Interviewer: The target is a Panacea domain-containing protein from Lactobacillus: MLGISSEQPKFKAVQLANWFRVNNYFARQFDYNVDPITQMQVVKLLYFAYGRFLVKSKKRLFSSPILHLQYGPVVEEVHQQFRGMVVLDPDKSDKQAFEDYNLVSSDAEINNLL

The starting binder is this nanobody, numbered sequentially along its chain: EVQLVESGGGLVQPGRSLTLSCAASGFWGVTQNMGWYRQAPGKQRELVARITNNKVLYIDSVRGRFTISRDNAKNSIYLQMNSLRPEDTALYYCARAAHSTVMTPAKLYWGQGTQVTVSS

In silico complex, binder last:
Amino acid sequence: MLGISSEQPKFKAVQLANWFRVNNYFARQFDYNVDPITQMQVVKLLYFAYGRFLVKSKKRLFSSPILHLQYGPVVEEVHQQFRGMVVLDPDKSDKQAFEDYNLVSSDAEINNLL
Amino acid sequence: EVQLVESGGGLVQPGRSLTLSCAASGFWGVTQNMGWYRQAPGKQRELVARITNNKVLYIDSVRGRFTISRDNAKNSIYLQMNSLRPEDTALYYCARAAHSTVMTPAKLYWGQGTQVTVSS
């Protein structure tokens, strides 16, 4: 018991990754200098958000294992979902990514975190 | 914390006009990089119009009918919607772009949305 809740996370790591992907897509509508998001950037953002949530709320943000490899953290679920992909800019037909964005955004606690 | 509050939606007949308002609040309520998006049932949220400190942008389907404007004294942006069509029916969201850093890419802040329904 390290003060960390056993409560199940509300969202899967892939759903949170989709939030970052779609958020970046929308941000690019405002600023053409914003580059399409990469898998490495998504993983870094997930890792940072996970740490902030753990410190602030004593809860885990997602259940996927995080591995610490030579080139930085790896979120297994995200790596599997996007294996072989460097740029993760969503296709306009990627309905699941946009649905995940809307669902995550509707949760005030998680949306404010991210 | 930044909050965005949309208002002005409603039910109108085709060809009529509406004005949407979005008030930004918070210690850092800057309206320089804001816009309007809309989401029709079963469709993805799409940009409608955006305003920066230098220029405005409209999607083709609304150009000439919609006008985005800003009132910095009131920390507000507006969307004047003229010649409304049934295809404009959607939940309209106000959005503001946040500053980005190396560790926190640009984040959009969204309002709750205001419903616009254009029906005979």

Designer: Every structure and binding effect here is computed, not measured.

Interviewer: Would a mutant with asparagine in place of Lys107 outcompete the parent sequence for the target?

Designer: No, it is predicted to lose badly. Lys107, in CDR3, rests against target Trp19 and hydrogen-bonds to the backbone of target Asn111. The mutant has no reliable bound structure, but asparagine is probably too short to do both jobs.

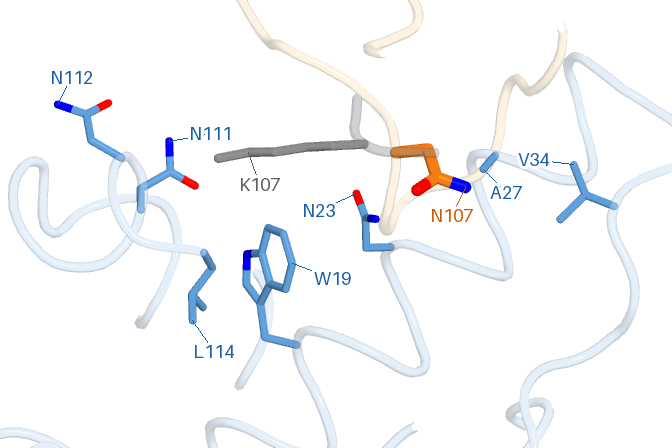
Asparagine (orange) in place of Lys107 (gray), overlaid on the parent pose, with target Trp19 and Asn111 in blue. In every panel, a dashed line is a polar contact in that particular model; only those that persist from model to model count as bonds in the text.

Interviewer: Is a mutant with isoleucine in place of Asn33 and alanine in place of Arg50 going to bind worse?

Designer: Yes, far worse in the prediction, with no dependable pose. Asn33, in CDR1, only grazes target Phe30. Arg50, in CDR2, lies against that ring and hydrogen-bonds to the target backbone at Gln29 and Phe30. Alanine cannot make those bonds, though either mutation could be responsible.

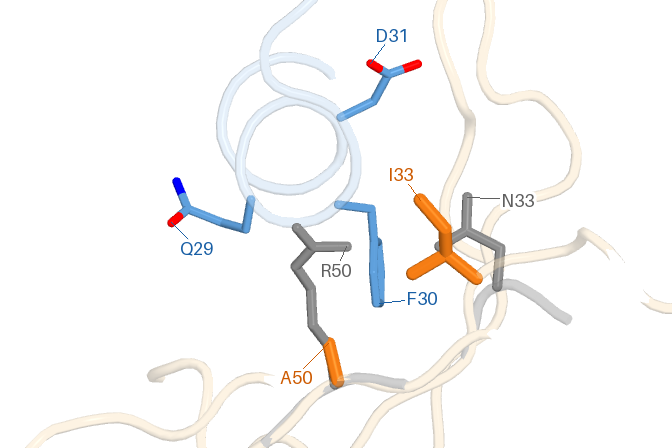
Isoleucine in place of Asn33 and alanine in place of Arg50, overlaid on the parent pose near target Gln29 and Phe30.

Interviewer: Were the binder to carry asparagine in place of Arg50 and phenylalanine in place of Lys107, how would it fare?

Designer: Far worse than the parent sequence, by prediction, and its placement is uncertain. Phenylalanine might lie against target Trp19, but its ring cannot replace lysine's hydrogen bond. Shortening Arg50 may add to the cost.

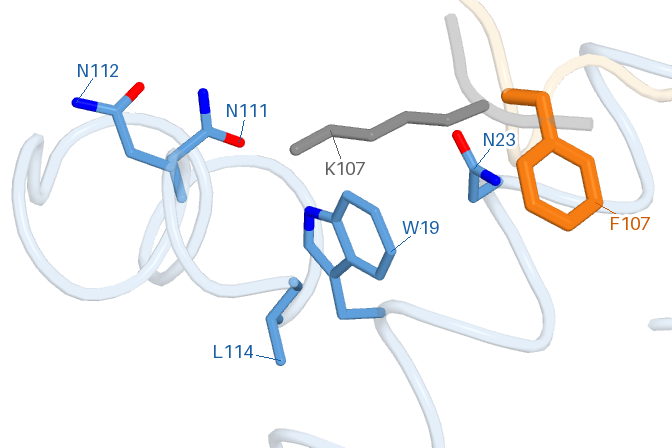
Phenylalanine in place of Lys107, overlaid on the parent pose near target Trp19 and Asn111.

Interviewer: Would aspartate in place of Leu108 compromise the binder's hold?

Designer: Yes, the expected loss is severe, and no convincing complex emerges. This CDR3 leucine nestles against Phe26, Ala27 and Phe30 on a target helix, while its backbone hydrogen-bonds to target Asn23. Burying a charge on that nonpolar surface probably costs too much.

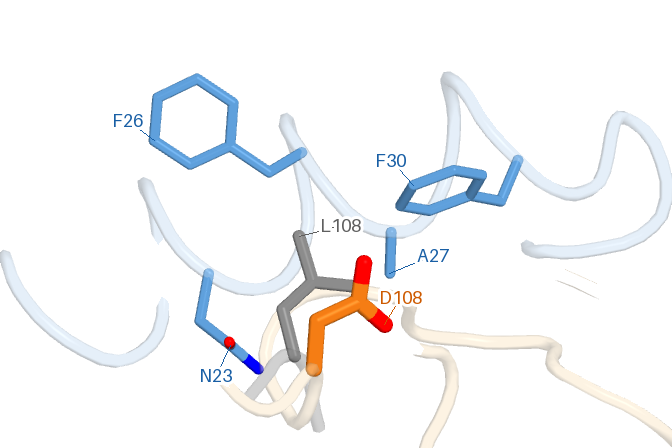
Aspartate in place of Leu108, overlaid on the parent pose near target Phe26, Ala27 and Phe30.

Interviewer: Would a mutant with aspartate in place of Gly35 and arginine in place of Lys107 bind less well?

Designer: Yes, much less well as modelled, without a settled pose. Gly35, in CDR1, just brushes target Phe30, so aspartate could put a charge beside the ring. Arginine keeps lysine's charge but has a broader tip. I cannot separate their effects.

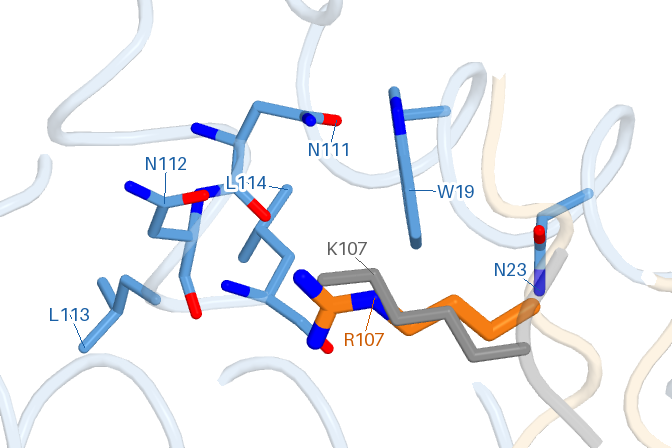
Arginine in place of Lys107, overlaid on the parent pose near target Trp19 and Asn111.

Interviewer: Do serine in place of Arg50 and phenylalanine in place of Met103 improve binding?

Designer: No, predicted binding stays about the same, so the parent sequence stays. Ser50 loses both hydrogen bonds but still touches target Phe30, now joined by binder Thr52. In CDR3, Met103's contact with target Phe48 gives way to a glancing one between Phe103 and target Leu45. Arginine's bonds appear dispensable, at least in this pairing.

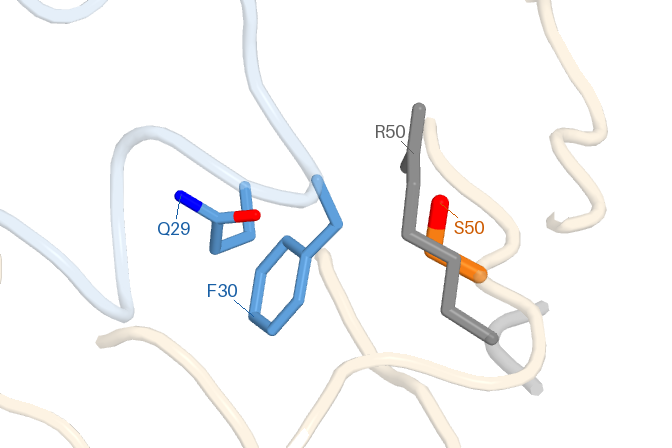
Serine in place of Arg50, with target Gln29 and Phe30.

Interviewer: Would a mutant with alanine in place of Arg50 and aspartate in place of Leu108 outcompete the parent sequence?

Designer: No, it is expected to lose heavily, and it cannot be placed reliably. Both original side chains touch target Phe30. The aspartate is very damaging alone, so this says little about the alanine.

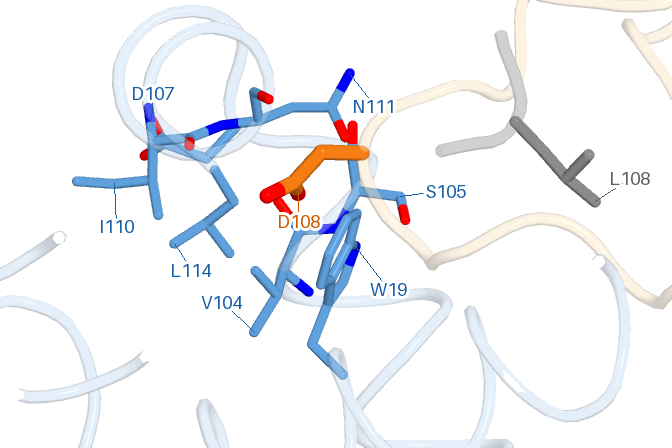
Aspartate in place of Leu108, overlaid on the parent pose, with target Trp19, Ile110 and Asn111.

Interviewer: Is a mutant with aspartate in place of Tyr58 and tyrosine in place of Pro105 going to bind worse?

Designer: No, it is predicted to bind far better, and it becomes the parent sequence. Position 58, in CDR2, makes no lasting target contact before or after. Neither does Pro105 in CDR3, but Tyr105 reaches Trp19, Phe20 and Leu45 on the target's helices and hydrogen-bonds to the backbone of target Leu114. An aromatic ring with a hydroxyl suits a nonpolar patch edged by exposed backbone. That makes tyrosine the likelier contributor, though neither mutation is isolated.

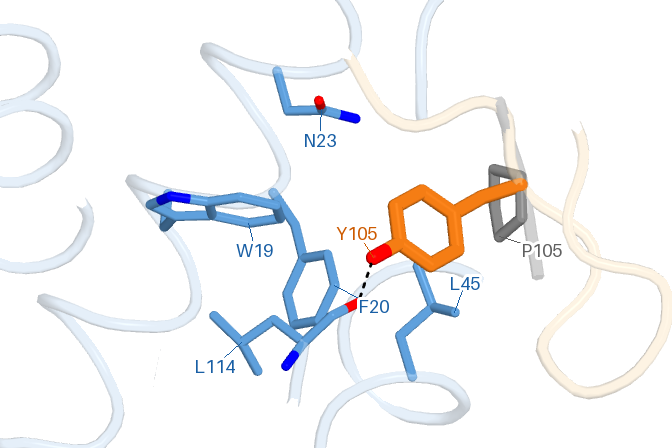
Tyrosine in place of Pro105, with target Trp19, Phe20, Leu45 and Leu114.

Interviewer: Were this binder to carry tryptophan in place of Gly35 and glutamine in place of Lys107, how would it fare?

Designer: Far worse, the prediction says, with no trustworthy pose. Lys107 now lies against target Leu114 as well as Trp19, and keeps its bond to Asn111. Glutamine is shorter and neutral, while tryptophan may crowd target Phe30. Either could explain the drop.

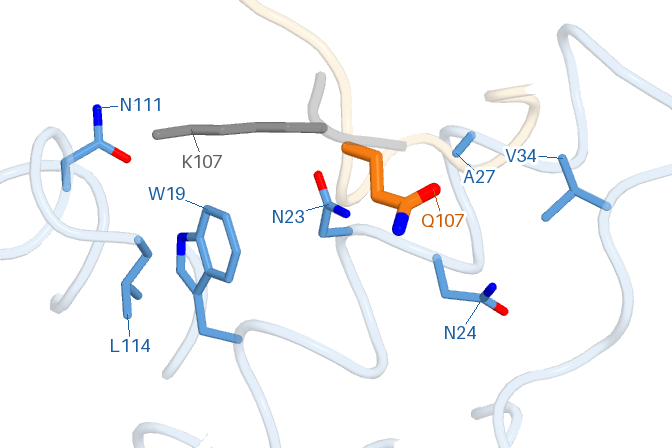
Glutamine in place of Lys107, overlaid on the parent pose near target Trp19, Asn111 and Leu114.

Interviewer: Would glutamine in place of Lys107 and aspartate in place of Leu108 compromise the hold?

Designer: Yes, the computed hold is much weaker, and the bound arrangement is unresolved. These neighbours together span the target helix from Trp19 to Phe30. Having Tyr105 in the binder apparently cannot make up for changing both.

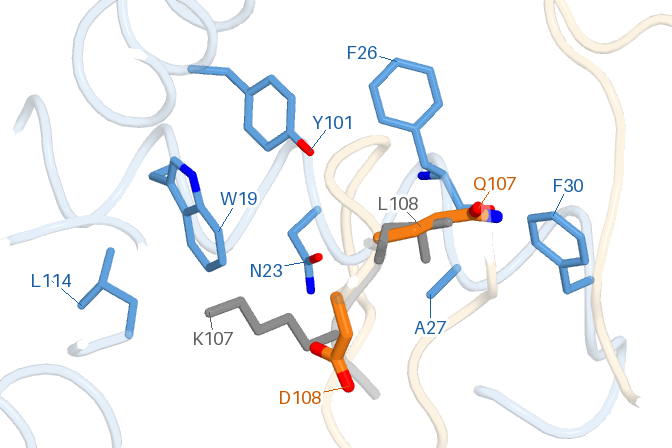
Glutamine in place of Lys107 and aspartate in place of Leu108, overlaid on the parent pose near target Trp19, Phe26 and Phe30.

Interviewer: Would a mutant with asparagine in place of Gly35 and aspartate in place of Tyr105 bind less well?

Designer: Yes, far less well by prediction, with no clear docking position. Aspartate offers no ring for target Trp19, Phe20 and Leu45, and probably cannot reach Leu114. Asparagine may also intrude beside target Phe30.

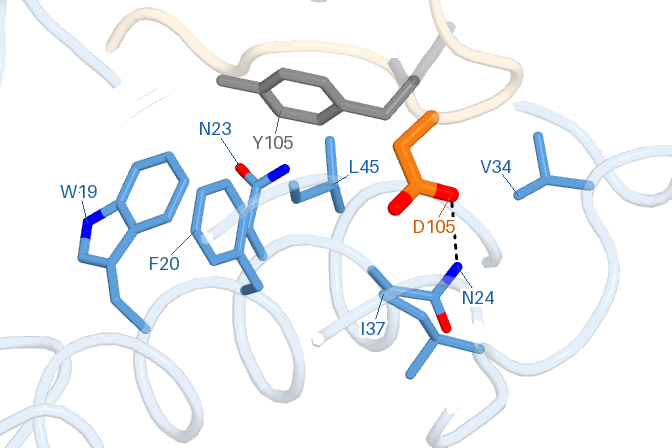
Aspartate in place of Tyr105, with target Trp19, Phe20 and Leu45.

Interviewer: Does isoleucine in place of Met103 make the binder bind better?

Designer: Yes, predicted binding goes up, and this becomes the parent sequence. Met103 at this stage touches target Phe20 and Leu45, whereas isoleucine makes no persistent contact. Binder Tyr37 also loses its contact with target Phe30. The contacts do not explain the gain.

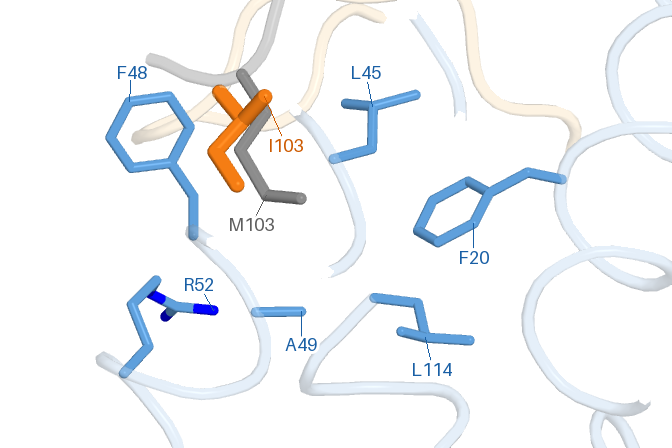
Isoleucine in place of Met103, with target Phe20, Leu45 and Phe48.

Interviewer: Would a mutant with tyrosine in place of Asn33 and methionine in place of Gly35 outcompete that parent sequence?

Designer: No, it is modelled to lose by a wide margin. Asn33 by now rests against target Phe30, which Gly35 only skims. Both new side chains press on that ring, and binder Leu108 regains contact with it. Contacts alone do not account for the loss, though the extra bulk may strain the fit.

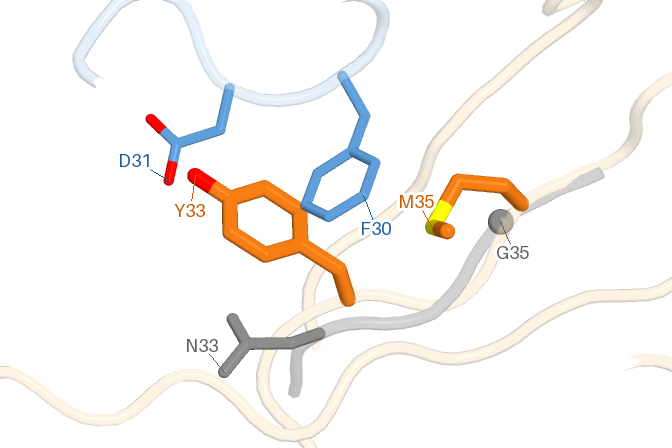
Tyrosine in place of Asn33 and methionine in place of Gly35, with target Phe30 and Asp31.

Interviewer: Is a mutant with alanine in place of Arg50 and proline in place of Ile103 going to bind worse?

Designer: Yes, it is predicted to be worse. Ala50 still touches target Phe30 but loses the hydrogen bond to its backbone. Pro103 gains a backbone-to-backbone bond with target Asp35, where isoleucine has no stable partner. Binder Tyr37 and Leu57 also meet Phe30, and binder His99 bonds to target Asp31. The lost arginine bond or a stiffer CDR3 may outweigh these additions.

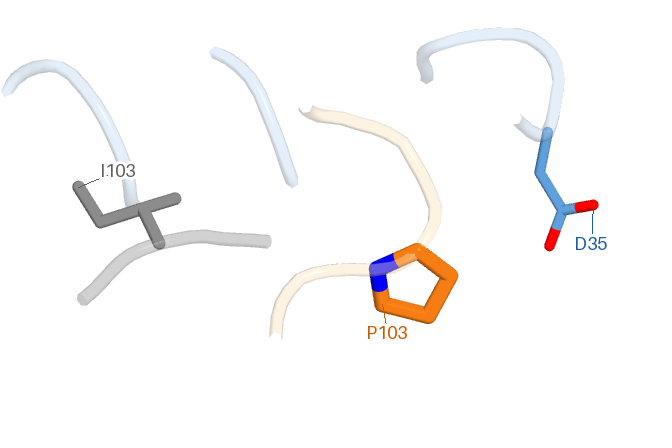
Proline in place of Ile103 near target Asp35, with the parent binder overlaid on the mutant's pose.

Interviewer: Were the binder to carry only valine in place of Asn33, how would it fare?

Designer: Worse than the parent sequence, as computed. Both side chains touch target Phe30, but other contacts shift. Binder Tyr37 gains Phe30, and Arg50 touches and hydrogen-bonds to target Tyr32. Meanwhile, binder Leu47 loses its backbone bond to target Gln29, and Tyr105 loses target Trp19. Branched valine may nudge the binder away from more useful contacts.

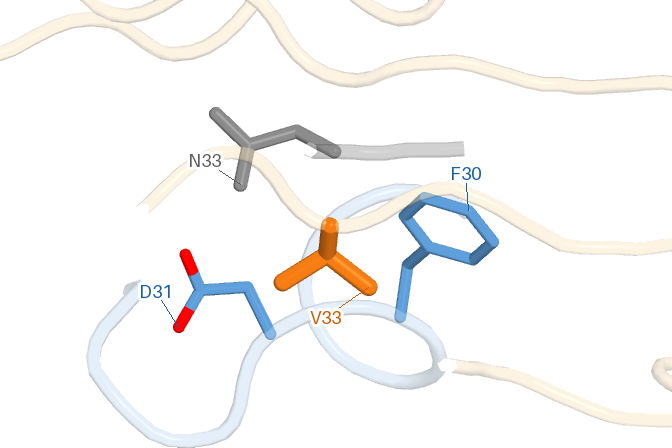
Valine in place of Asn33, with target Phe30 and Asp31.

Interviewer: Would valine in place of Ala97 compromise the hold?

Designer: Unlikely; the predicted hold stays about the same, and alanine is kept. Either residue at this CDR3 position sits against target Phe30. There seems to be room for a slightly larger nonpolar group, but no reward for it.

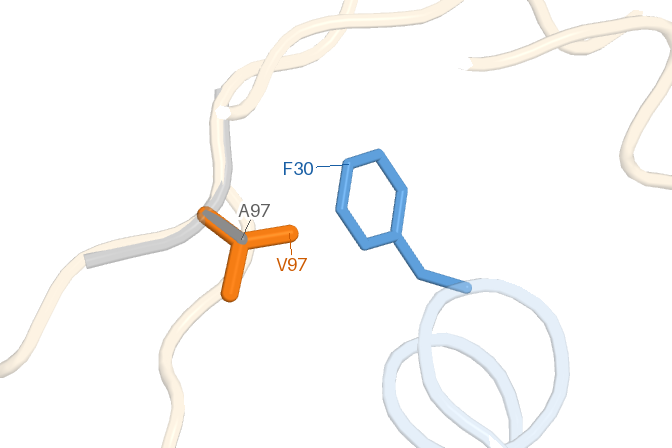
Valine in place of Ala97, with target Phe30.

Interviewer: Would a mutant with alanine in place of Arg50 and glutamate in place of Tyr105 bind less well?

Designer: Yes, far less well in the prediction, and in a different pose. Ala50 keeps contact with target Phe30 without the hydrogen bond. Glu105 loses all of tyrosine's partners and only grazes target Lys92. A carboxylate probably suits the patch around target Trp19 poorly, though the alanine may contribute.

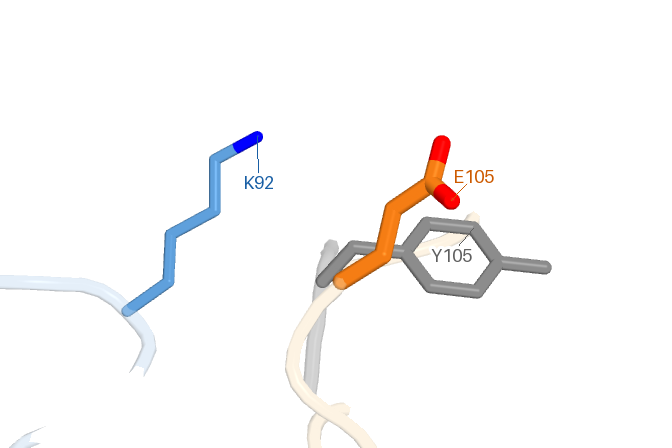
Glutamate in place of Tyr105 near target Lys92, with the parent binder overlaid on the mutant's pose.

Interviewer: Which sequence ranks highest overall?

Designer: The one with aspartate in place of Tyr58, isoleucine in place of Met103 and tyrosine in place of Pro105. Its interface is confidently modelled, and it is predicted to bind far better than the start: EVQLVESGGGLVQPGRSLTLSCAASGFWGVTQNMGWYRQAPGKQRELVARITNNKVLDIDSVRGRFTISRDNAKNSIYLQMNSLRPEDTALYYCARAAHSTVITYAKLYWGQGTQVTVSS

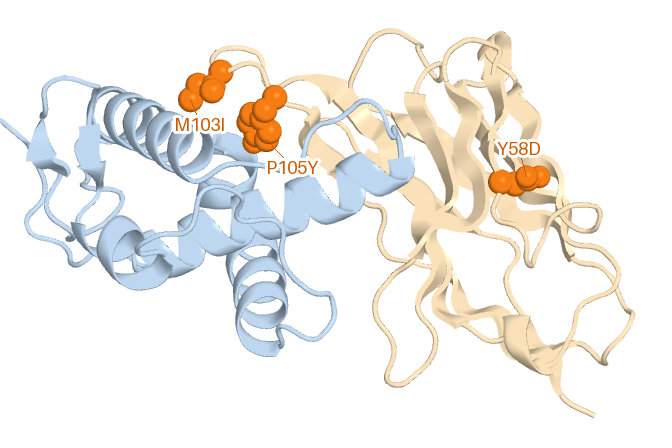
The final complex, with the target pale blue, the binder pale orange, and binder Asp58, Ile103 and Tyr105 as orange spheres.

Interviewer: What does this target want from a binder?

Designer: The predictions favor covering the aromatic residues on its helices, with hydrogen bonds around the edges. In CDR3, that means tyrosine at 105 against target Trp19, Phe20 and Leu45, a long lysine at 107 reaching past Trp19 to the Asn111 backbone, and nonpolar leucine at 108 on Phe26 and Ala27. The binder's backbone at 106 and 108 bonds to target Asn23.

The framework takes part too, though no mutant probes it: binder Tyr37, Arg45 and Trp110 surround target Phe26. Around target Phe30, the predictions favor keeping the binder's Asn33 and Gly35, with alanine or valine at 97. Arginine suits position 50, although serine is tolerated alongside phenylalanine at 103. Isoleucine is preferred to methionine at 103 without needing a steady contact.

They disfavor aspartate at 108, asparagine at 107 and valine at 33. Acidic residues at 105, other replacements for Lys107 and added side chains at 35 also look best avoided, though that evidence comes only from paired mutations.